The target was the molybdopterin synthase subunit MoaD from the Bacteroidota/Chlorobiota group, with this sequence: MATIIIPTPLRKYTDQNRRFETRQTTLSGAIEQFIDEYPEVEQNLLDEEGNIRSYIKLYIGDEEVDPAENGSLELSEDTEVSIIPAIAGGMEYATQNRYEYFFTAS

The starting design was a 69-residue minibinder: SNPIAEKNGKIVPLSKKDMRKLSIEQLLNYYMRIKHHEDHFEIFMRVLKRLVEEGDEKMKKVLKIVEAD

Predicted complex (target, then binder):
Amino acid sequence: MATIIIPTPLRKYTDQNRRFETRQTTLSGAIEQFIDEYPEVEQNLLDEEGNIRSYIKLYIGDEEVDPAENGSLELSEDTEVSIIPAIAGGMEYATQNRYEYFFTAS
Amino acid sequence: SNPIAEKNGKIVPLSKKDMRKLSIEQLLNYYMRIKHHEDHFEIFMRVLKRLVEEGDEKMKKVLKIVEAD
């Protein structure tokens, strides 16, 4: 079974589970099953158009994947899918956008 | 172009491609921002260690500093 690694902010919606095992064979199918089991995660994962929110990154192992391009990607029993929401704010008040300054490719 | 580590005022995780583009200073500043966020720390360390396994000398230096923190 493939595994979804549940991010900390979503665990309140998944009965405090850190992992969700799935027999779905595609990335999009696995995410759909996860939402079917825990409907409250939908608003955090999907935008109004049903697409993965732009501030959520998906990884298979150590490789970032784009759900729009990789939704049919085949999952194996050893596949771990990580859902990583962006961090709101950081050092917001005094240093907002400091990371943008350091990380912008100029 | 969009910021590598920030989107709409939020801090996003870095891909292997993104990490290769950043300097040691930029990577350490990013690490300092995310190190207390469990999910971000875990994926950062996973990608960092993978790049070290692939032979990236810059990432070896970063890993030594991070592990000493």

The site centred on the target's strand residues Lys57, Tyr59 and Ile84 and on nearby Ile87, in a loop. It also took in an acidic loop (Asp62, Glu63 and Glu64), a polar and basic patch (Thr8, Arg11 and Arg18) and an aromatic stretch near the target's C terminus. The binder met this surface mainly with its N-terminal loop and helix 3, with further contacts from helices 1 and 2. All structures and changes in binding described here came from computation, not measurement. Each variant carried one replacement in the binder and was compared with the parent sequence, the best design up to that point.

R33I, in helix 2, lowered predicted affinity. Arg33 had rested against the target's Tyr99, whereas the shorter, branched isoleucine touched Met91 instead, and the binder shifted on the target. Arginine's long side chain and flat end suit an aromatic neighbour, so losing that pairing may have mattered, though the shift made the cause hard to isolate. Arg33 was kept.

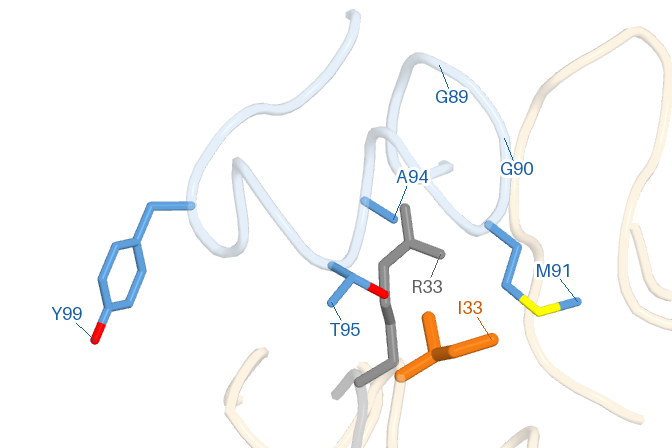
R33I is shown with the old side chain in gray, the new one in orange and target residues, including Met91 and Tyr99, in blue. These views use one predicted model apiece and draw its polar contacts as dashes; some don't hold up in repeat predictions, and the text doesn't count them.

H37F, in the loop before helix 3, gave a better predicted binder. Histidine had touched the target's Ile87, and phenylalanine kept that contact while also reaching Met91. A wholly nonpolar ring probably suited these hydrophobic neighbours better than a polar imidazole did. Elsewhere, the binder's Arg46 gained a salt bridge to the target's Glu80. This variant became the parent sequence.

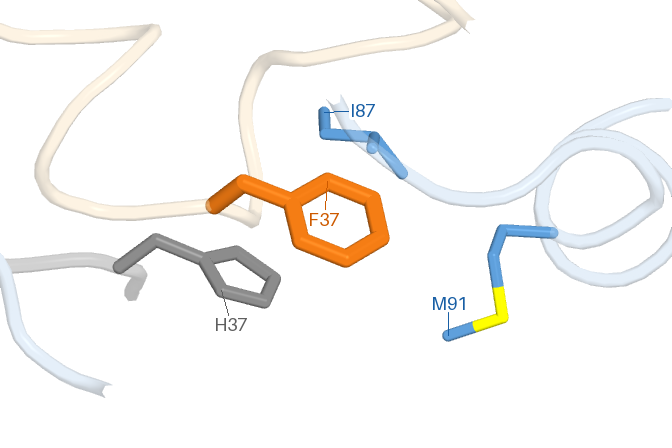
H37F is shown beside the target's Ile87 and Met91.

With P13N, in the N-terminal loop, computed binding went down sharply. Proline had nestled against the target's Lys57, Tyr59 and Ile84. Asparagine stayed against Tyr59 and Ile84 and formed a hydrogen bond to Tyr59, but lost Lys57, as did the binder's neighbouring Val12. An amide must shed water to enter a largely nonpolar spot, and the new bond may not have repaid that cost. The replacement was dropped.

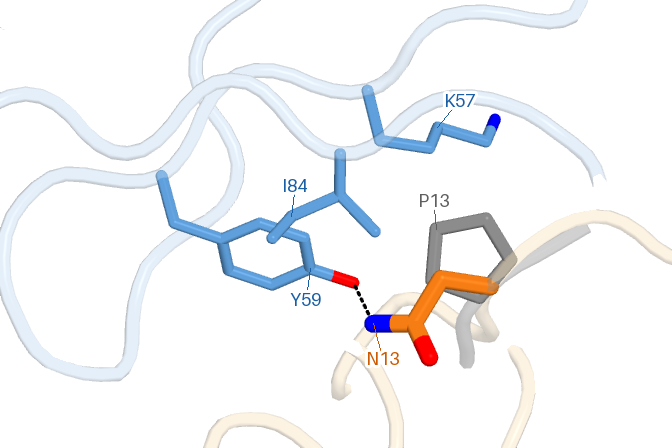
P13N is shown with the target's Lys57, Tyr59 and Ile84.

L28M left predicted affinity about the same. Neither leucine nor methionine made a lasting contact with the target from this helix 2 position, so exchanging one hydrophobic side chain for another of similar size presumably changed little at the interface. The parent sequence kept Leu28.

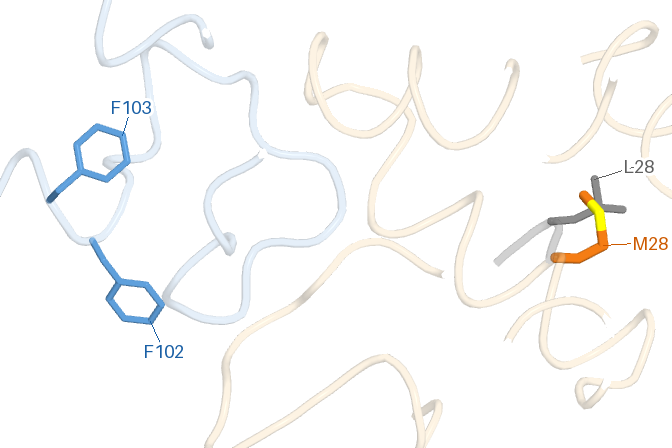
L28M is shown with the target's Phe102 and Phe103.

V47P, in helix 3, was predicted to impair binding severely. Valine had lain against the target's Asp62, but the variant could not be placed reliably on the target, so its contacts were unknown. Proline lacks the backbone NH needed for helical hydrogen bonding, and it may have distorted a helix that supplied much of the interface. Valine stayed.

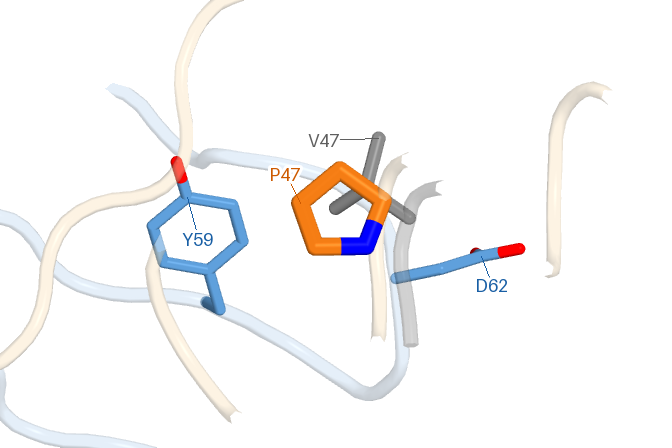
V47P is laid onto the parent sequence's pose, near the target's Tyr59 and Asp62.

D39Q, near the start of helix 3, produced a much poorer predicted binder. Aspartate had sat against the target's Pro7 and Thr8, hydrogen bonded to both the backbone and side chain of Thr8, and formed a salt bridge with Arg11. Glutamine touched Pro7 and Ile84 but made none of those polar bonds. The patch appeared to need a short, negatively charged side chain, and glutamine is both longer and neutral. Asp39 was retained.

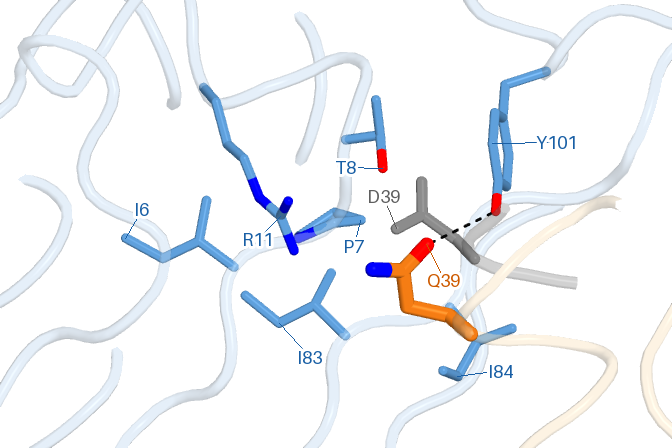
D39Q is shown among target residues including Pro7, Thr8, Arg11 and Ile84.

With P13A, predicted affinity rose. Alanine touched the same target residues as proline had, Lys57, Tyr59 and Ile84, so the local contacts did not explain the gain. Possibly it kept a small nonpolar group in place while freeing the loop from proline's constrained backbone. Farther away, the binder's His40 gained contact with the target's Tyr101, although Val12 no longer touched the target's Lys57. P13A joined H37F in the parent sequence.

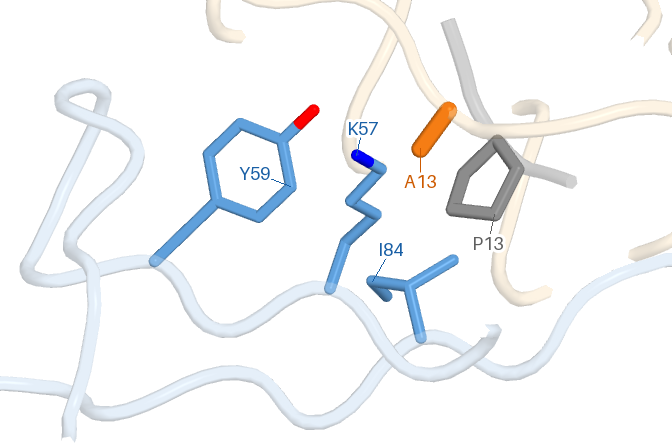
P13A is shown beside the target's Lys57, Tyr59 and Ile84.

Computed binding was essentially unchanged by E42D, in helix 3. Glutamate had only grazed the target's Arg18, and the shorter aspartate kept the negative charge but had no consistent partner. So marginal a contact probably contributed little to begin with. The replacement was not carried forward.

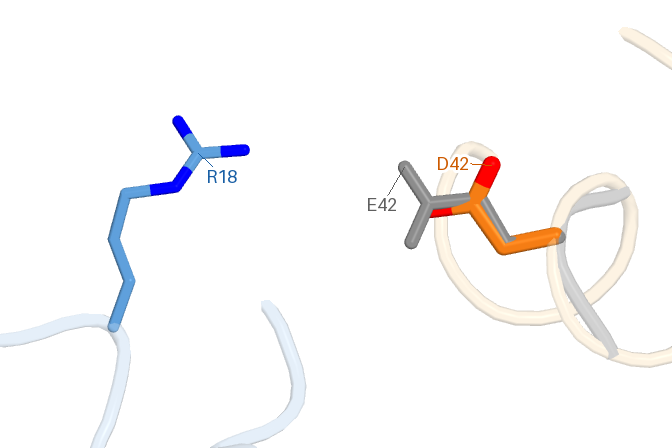
E42D is shown with the target's Arg18.

S15Y, just before helix 1, caused a large fall in predicted affinity. Serine had touched the target's Glu64, and tyrosine reached Lys57 and Tyr59 as well. However, salt bridges were lost from the binder's Glu38 to the target's Arg18, and from Arg46 to the target's Glu80. The bulky ring may have made room for itself at the expense of the fit elsewhere, which is why added contacts should be weighed across the whole interface. Ser15 remained.

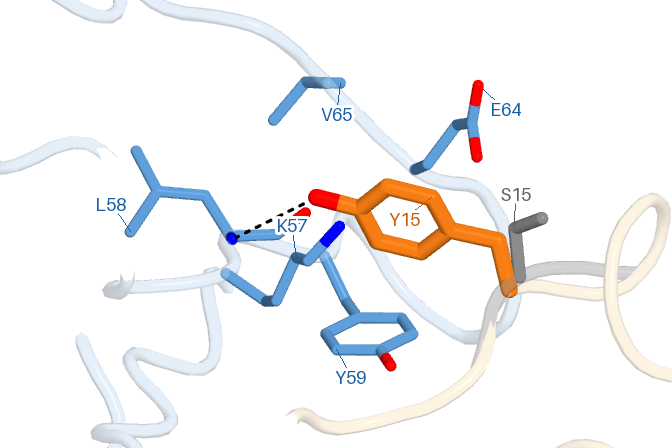
S15Y is shown with target residues including Lys57, Tyr59 and Glu64.

R50F, in helix 3, was predicted to impair binding. Arginine had both leaned on the target's Asp62 and formed a salt bridge with it. Phenylalanine still touched Asp62 but offered no charge to pair with it, a likely reason for the loss. A new salt bridge from the binder's Lys16 to Asp62 apparently did not compensate, and the variant was set aside.

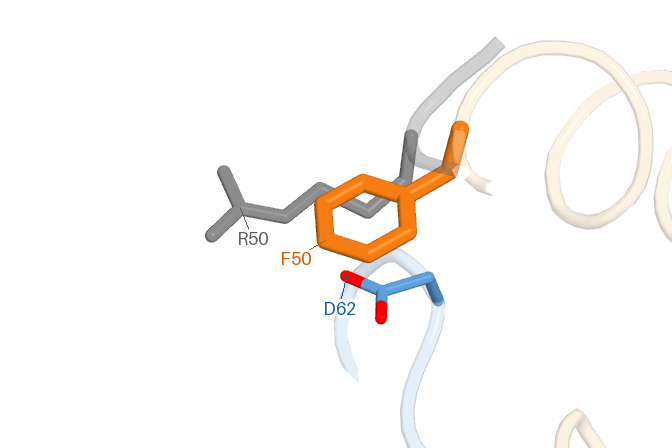
R50F is shown next to the target's Asp62.

F37L made a poorer predicted binder. In the current parent sequence, Phe37 lay against the target's Ile87, Tyr99 and Tyr101, while leucine reached only Ile87. The binder's nearby Asp39 and His40 also lost hydrogen bonds, to the target's Tyr101 and Pro85 backbone respectively. Taken with H37F, this suggested that the position needed both nonpolar character and the broad face of an aromatic ring. Phenylalanine was kept.

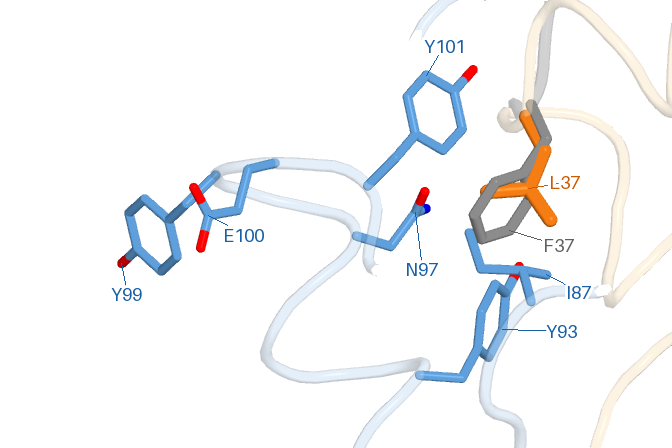
F37L is shown among target residues including Ile87, Tyr99 and Tyr101.

After R46E, in helix 3, computed binding went down steeply. Arginine had lain along the target's Gly61 and Asp62, donating a hydrogen bond to the Gly61 backbone and forming a salt bridge with Glu80. Glutamate remained against Gly61 and Asp62 but lost both polar interactions. Reversing the charge probably added repulsion too, given the acidic surroundings. The parent sequence stood.

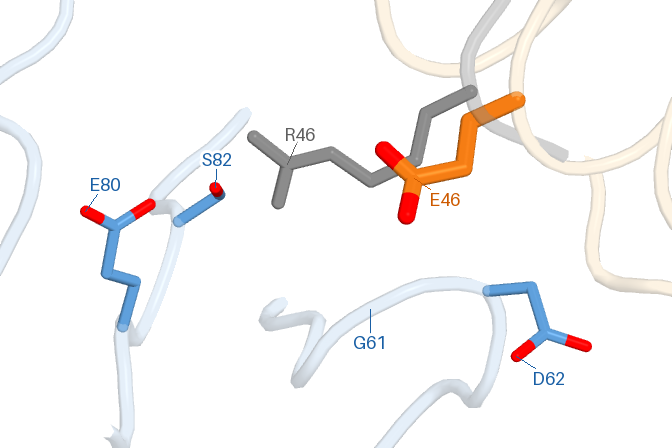
R46E is shown with the target's Gly61, Asp62, Glu80 and Ser82.

L14H, in the N-terminal loop, greatly reduced predicted affinity. Both residues hydrogen bonded to the target's Tyr59 through their own backbone, so this contact did not account for the difference. The binder's adjacent Ala13 did lose touch with the target's Lys57. Leucine may have helped to position the loop in a way that the more polar histidine could not, but this remained a guess. Leu14 stayed.

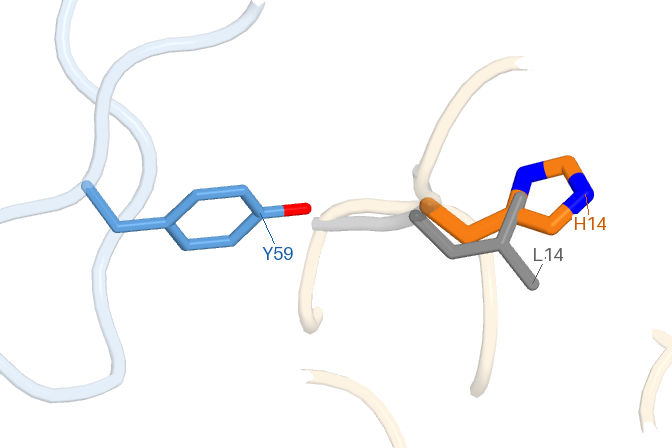
L14H is shown beside the target's Tyr59.

Predicted affinity fell with A13M. Methionine met the same target residues as alanine, Lys57, Tyr59 and Ile84, but the binder's Arg46 lost its contact with the target's Asp62 and its salt bridge to Glu80. The longer side chain may have altered how the binder sat. Across proline, asparagine, alanine and methionine, the simplest reading was that this position preferred a small, nonpolar residue. Alanine was retained.

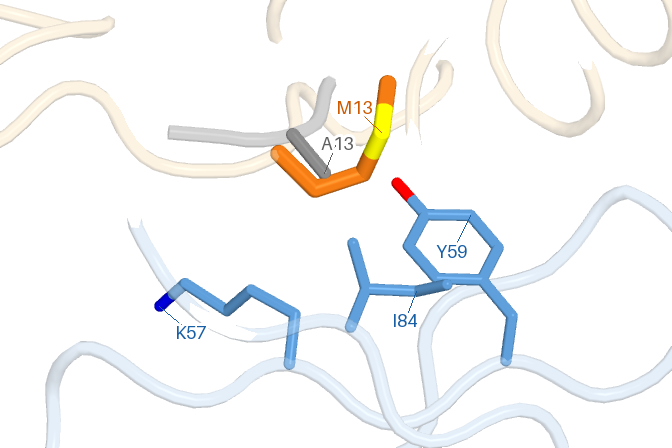
A13M is shown against the target's Lys57, Tyr59 and Ile84.

H40W, in helix 3, gave a far poorer predicted binder. Histidine had fitted against the target's Ile84, Ile87 and Tyr101 and hydrogen bonded to the Pro85 backbone. Tryptophan preserved all of this and also pressed on Pro9, Pro85 and Ala86. Yet the binder's Asp39 lost its hydrogen bond to Tyr101, and Arg46 its salt bridge to the target's Glu80. The larger ring plausibly crowded a space that histidine already filled well, and the replacement was discarded.

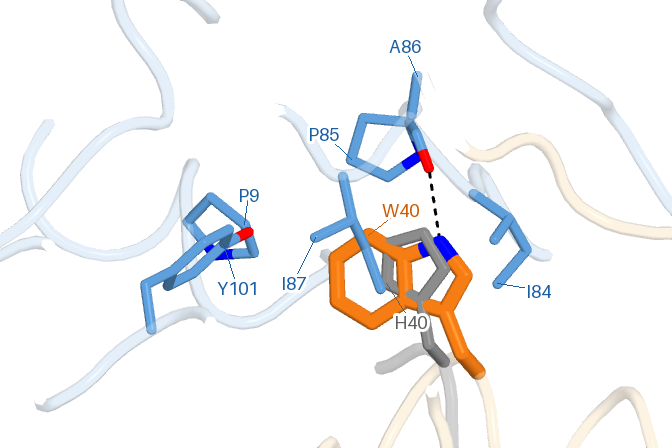
H40W is shown with the target's Pro9, Ile84, Pro85, Ala86, Ile87 and Tyr101.

With R50M, computed binding went down. Methionine, long and flexible like arginine, stayed in contact with the target's Asp62 but could not form the salt bridge. As with R50F, the binder's Arg46 also lost its hold on the target's Asp62 and Glu80. Since neutral side chains of quite different shapes both fell short, the positive charge was probably what mattered. Arg50 remained in place.

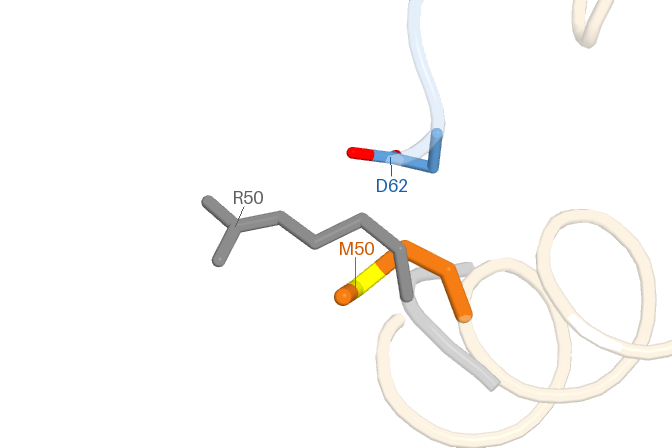
R50M is shown beside the target's Asp62.

K16F, in helix 1, was predicted to impair binding greatly. Lysine had formed a salt bridge with the target's Glu63, whereas phenylalanine found no stable partner on the target. As at binder positions 46 and 50, the acidic loop seemed to favor a positive side chain. The parent sequence kept Lys16.

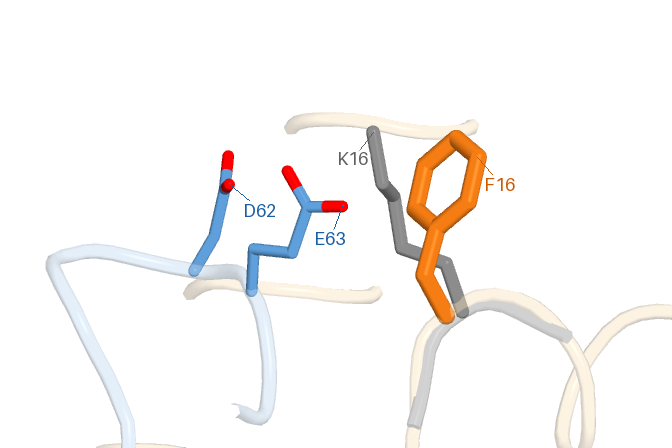
K16F is shown with the target's Asp62 and Glu63.

G9L, in the N-terminal loop, lowered predicted affinity. Glycine had made a main-chain hydrogen bond with the backbone of the target's Gly89. Leucine lost that bond and touched Met91, while the binder shifted and its Phe37 and Asp39 both let go of the target's Tyr101. Glycine can adopt backbone angles that are unfavorable for other residues, which may have allowed the close approach of the two chains. The replacement was not kept.

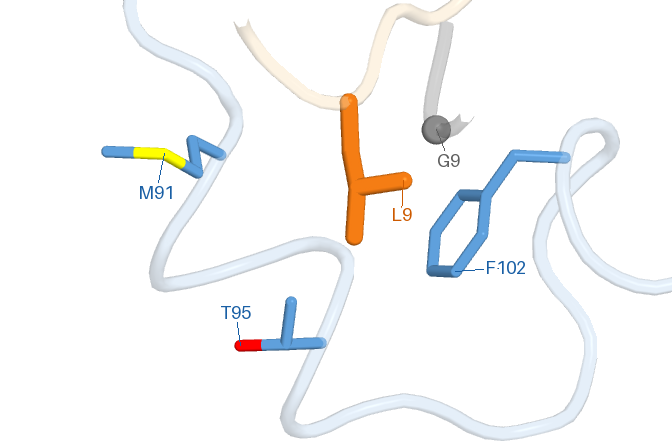
G9L is shown with the target's Met91, Thr95 and Phe102.

The best design overall carried H37F and P13A. It was a far better predicted binder than the starting design, had a confidently modelled interface, and had this sequence: SNPIAEKNGKIVALSKKDMRKLSIEQLLNYYMRIKHFEDHFEIFMRVLKRLVEEGDEKMKKVLKIVEAD

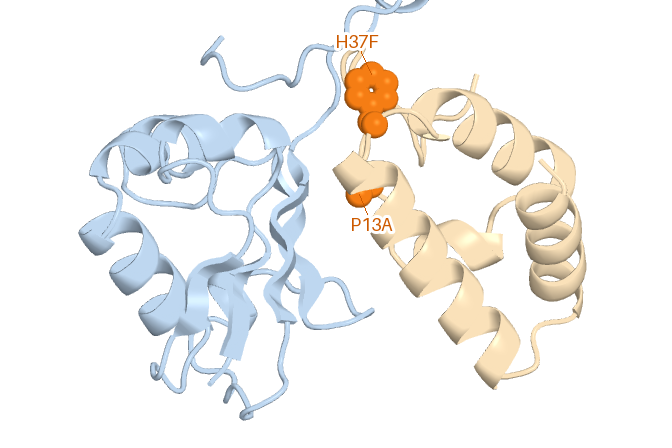
The whole final complex is shown with the target in pale blue, the binder in pale orange and the side chains introduced by P13A and H37F as orange spheres.

Taken together, the predictions favored a binder that fitted closely over the target's hydrophobic centre and complemented the charges around it. At the centre, that meant a small nonpolar residue at binder position 13, against the target's Tyr59 and Ile84, and a nonpolar aromatic ring at 37, against Ile87, Tyr99 and Tyr101. Position 40 suited a modestly sized ring that could hydrogen bond to the target's Pro85 backbone. The binder's Ile11, Ile34 and Ile43 also covered this surface, although they were never varied. Around the centre, the predictions favored aspartate at 39 for the target's Thr8 and Arg11, and positive side chains at 16, 46 and 50 for its Glu63, Glu80 and Asp62 respectively. They also favored keeping Gly9 and Leu14 in the loop whose backbone bonded to the target. They disfavored extra bulk at 9, 13, 15 or 40, isoleucine in place of Arg33, proline within helix 3 at 47, and removal or reversal of those paired charges.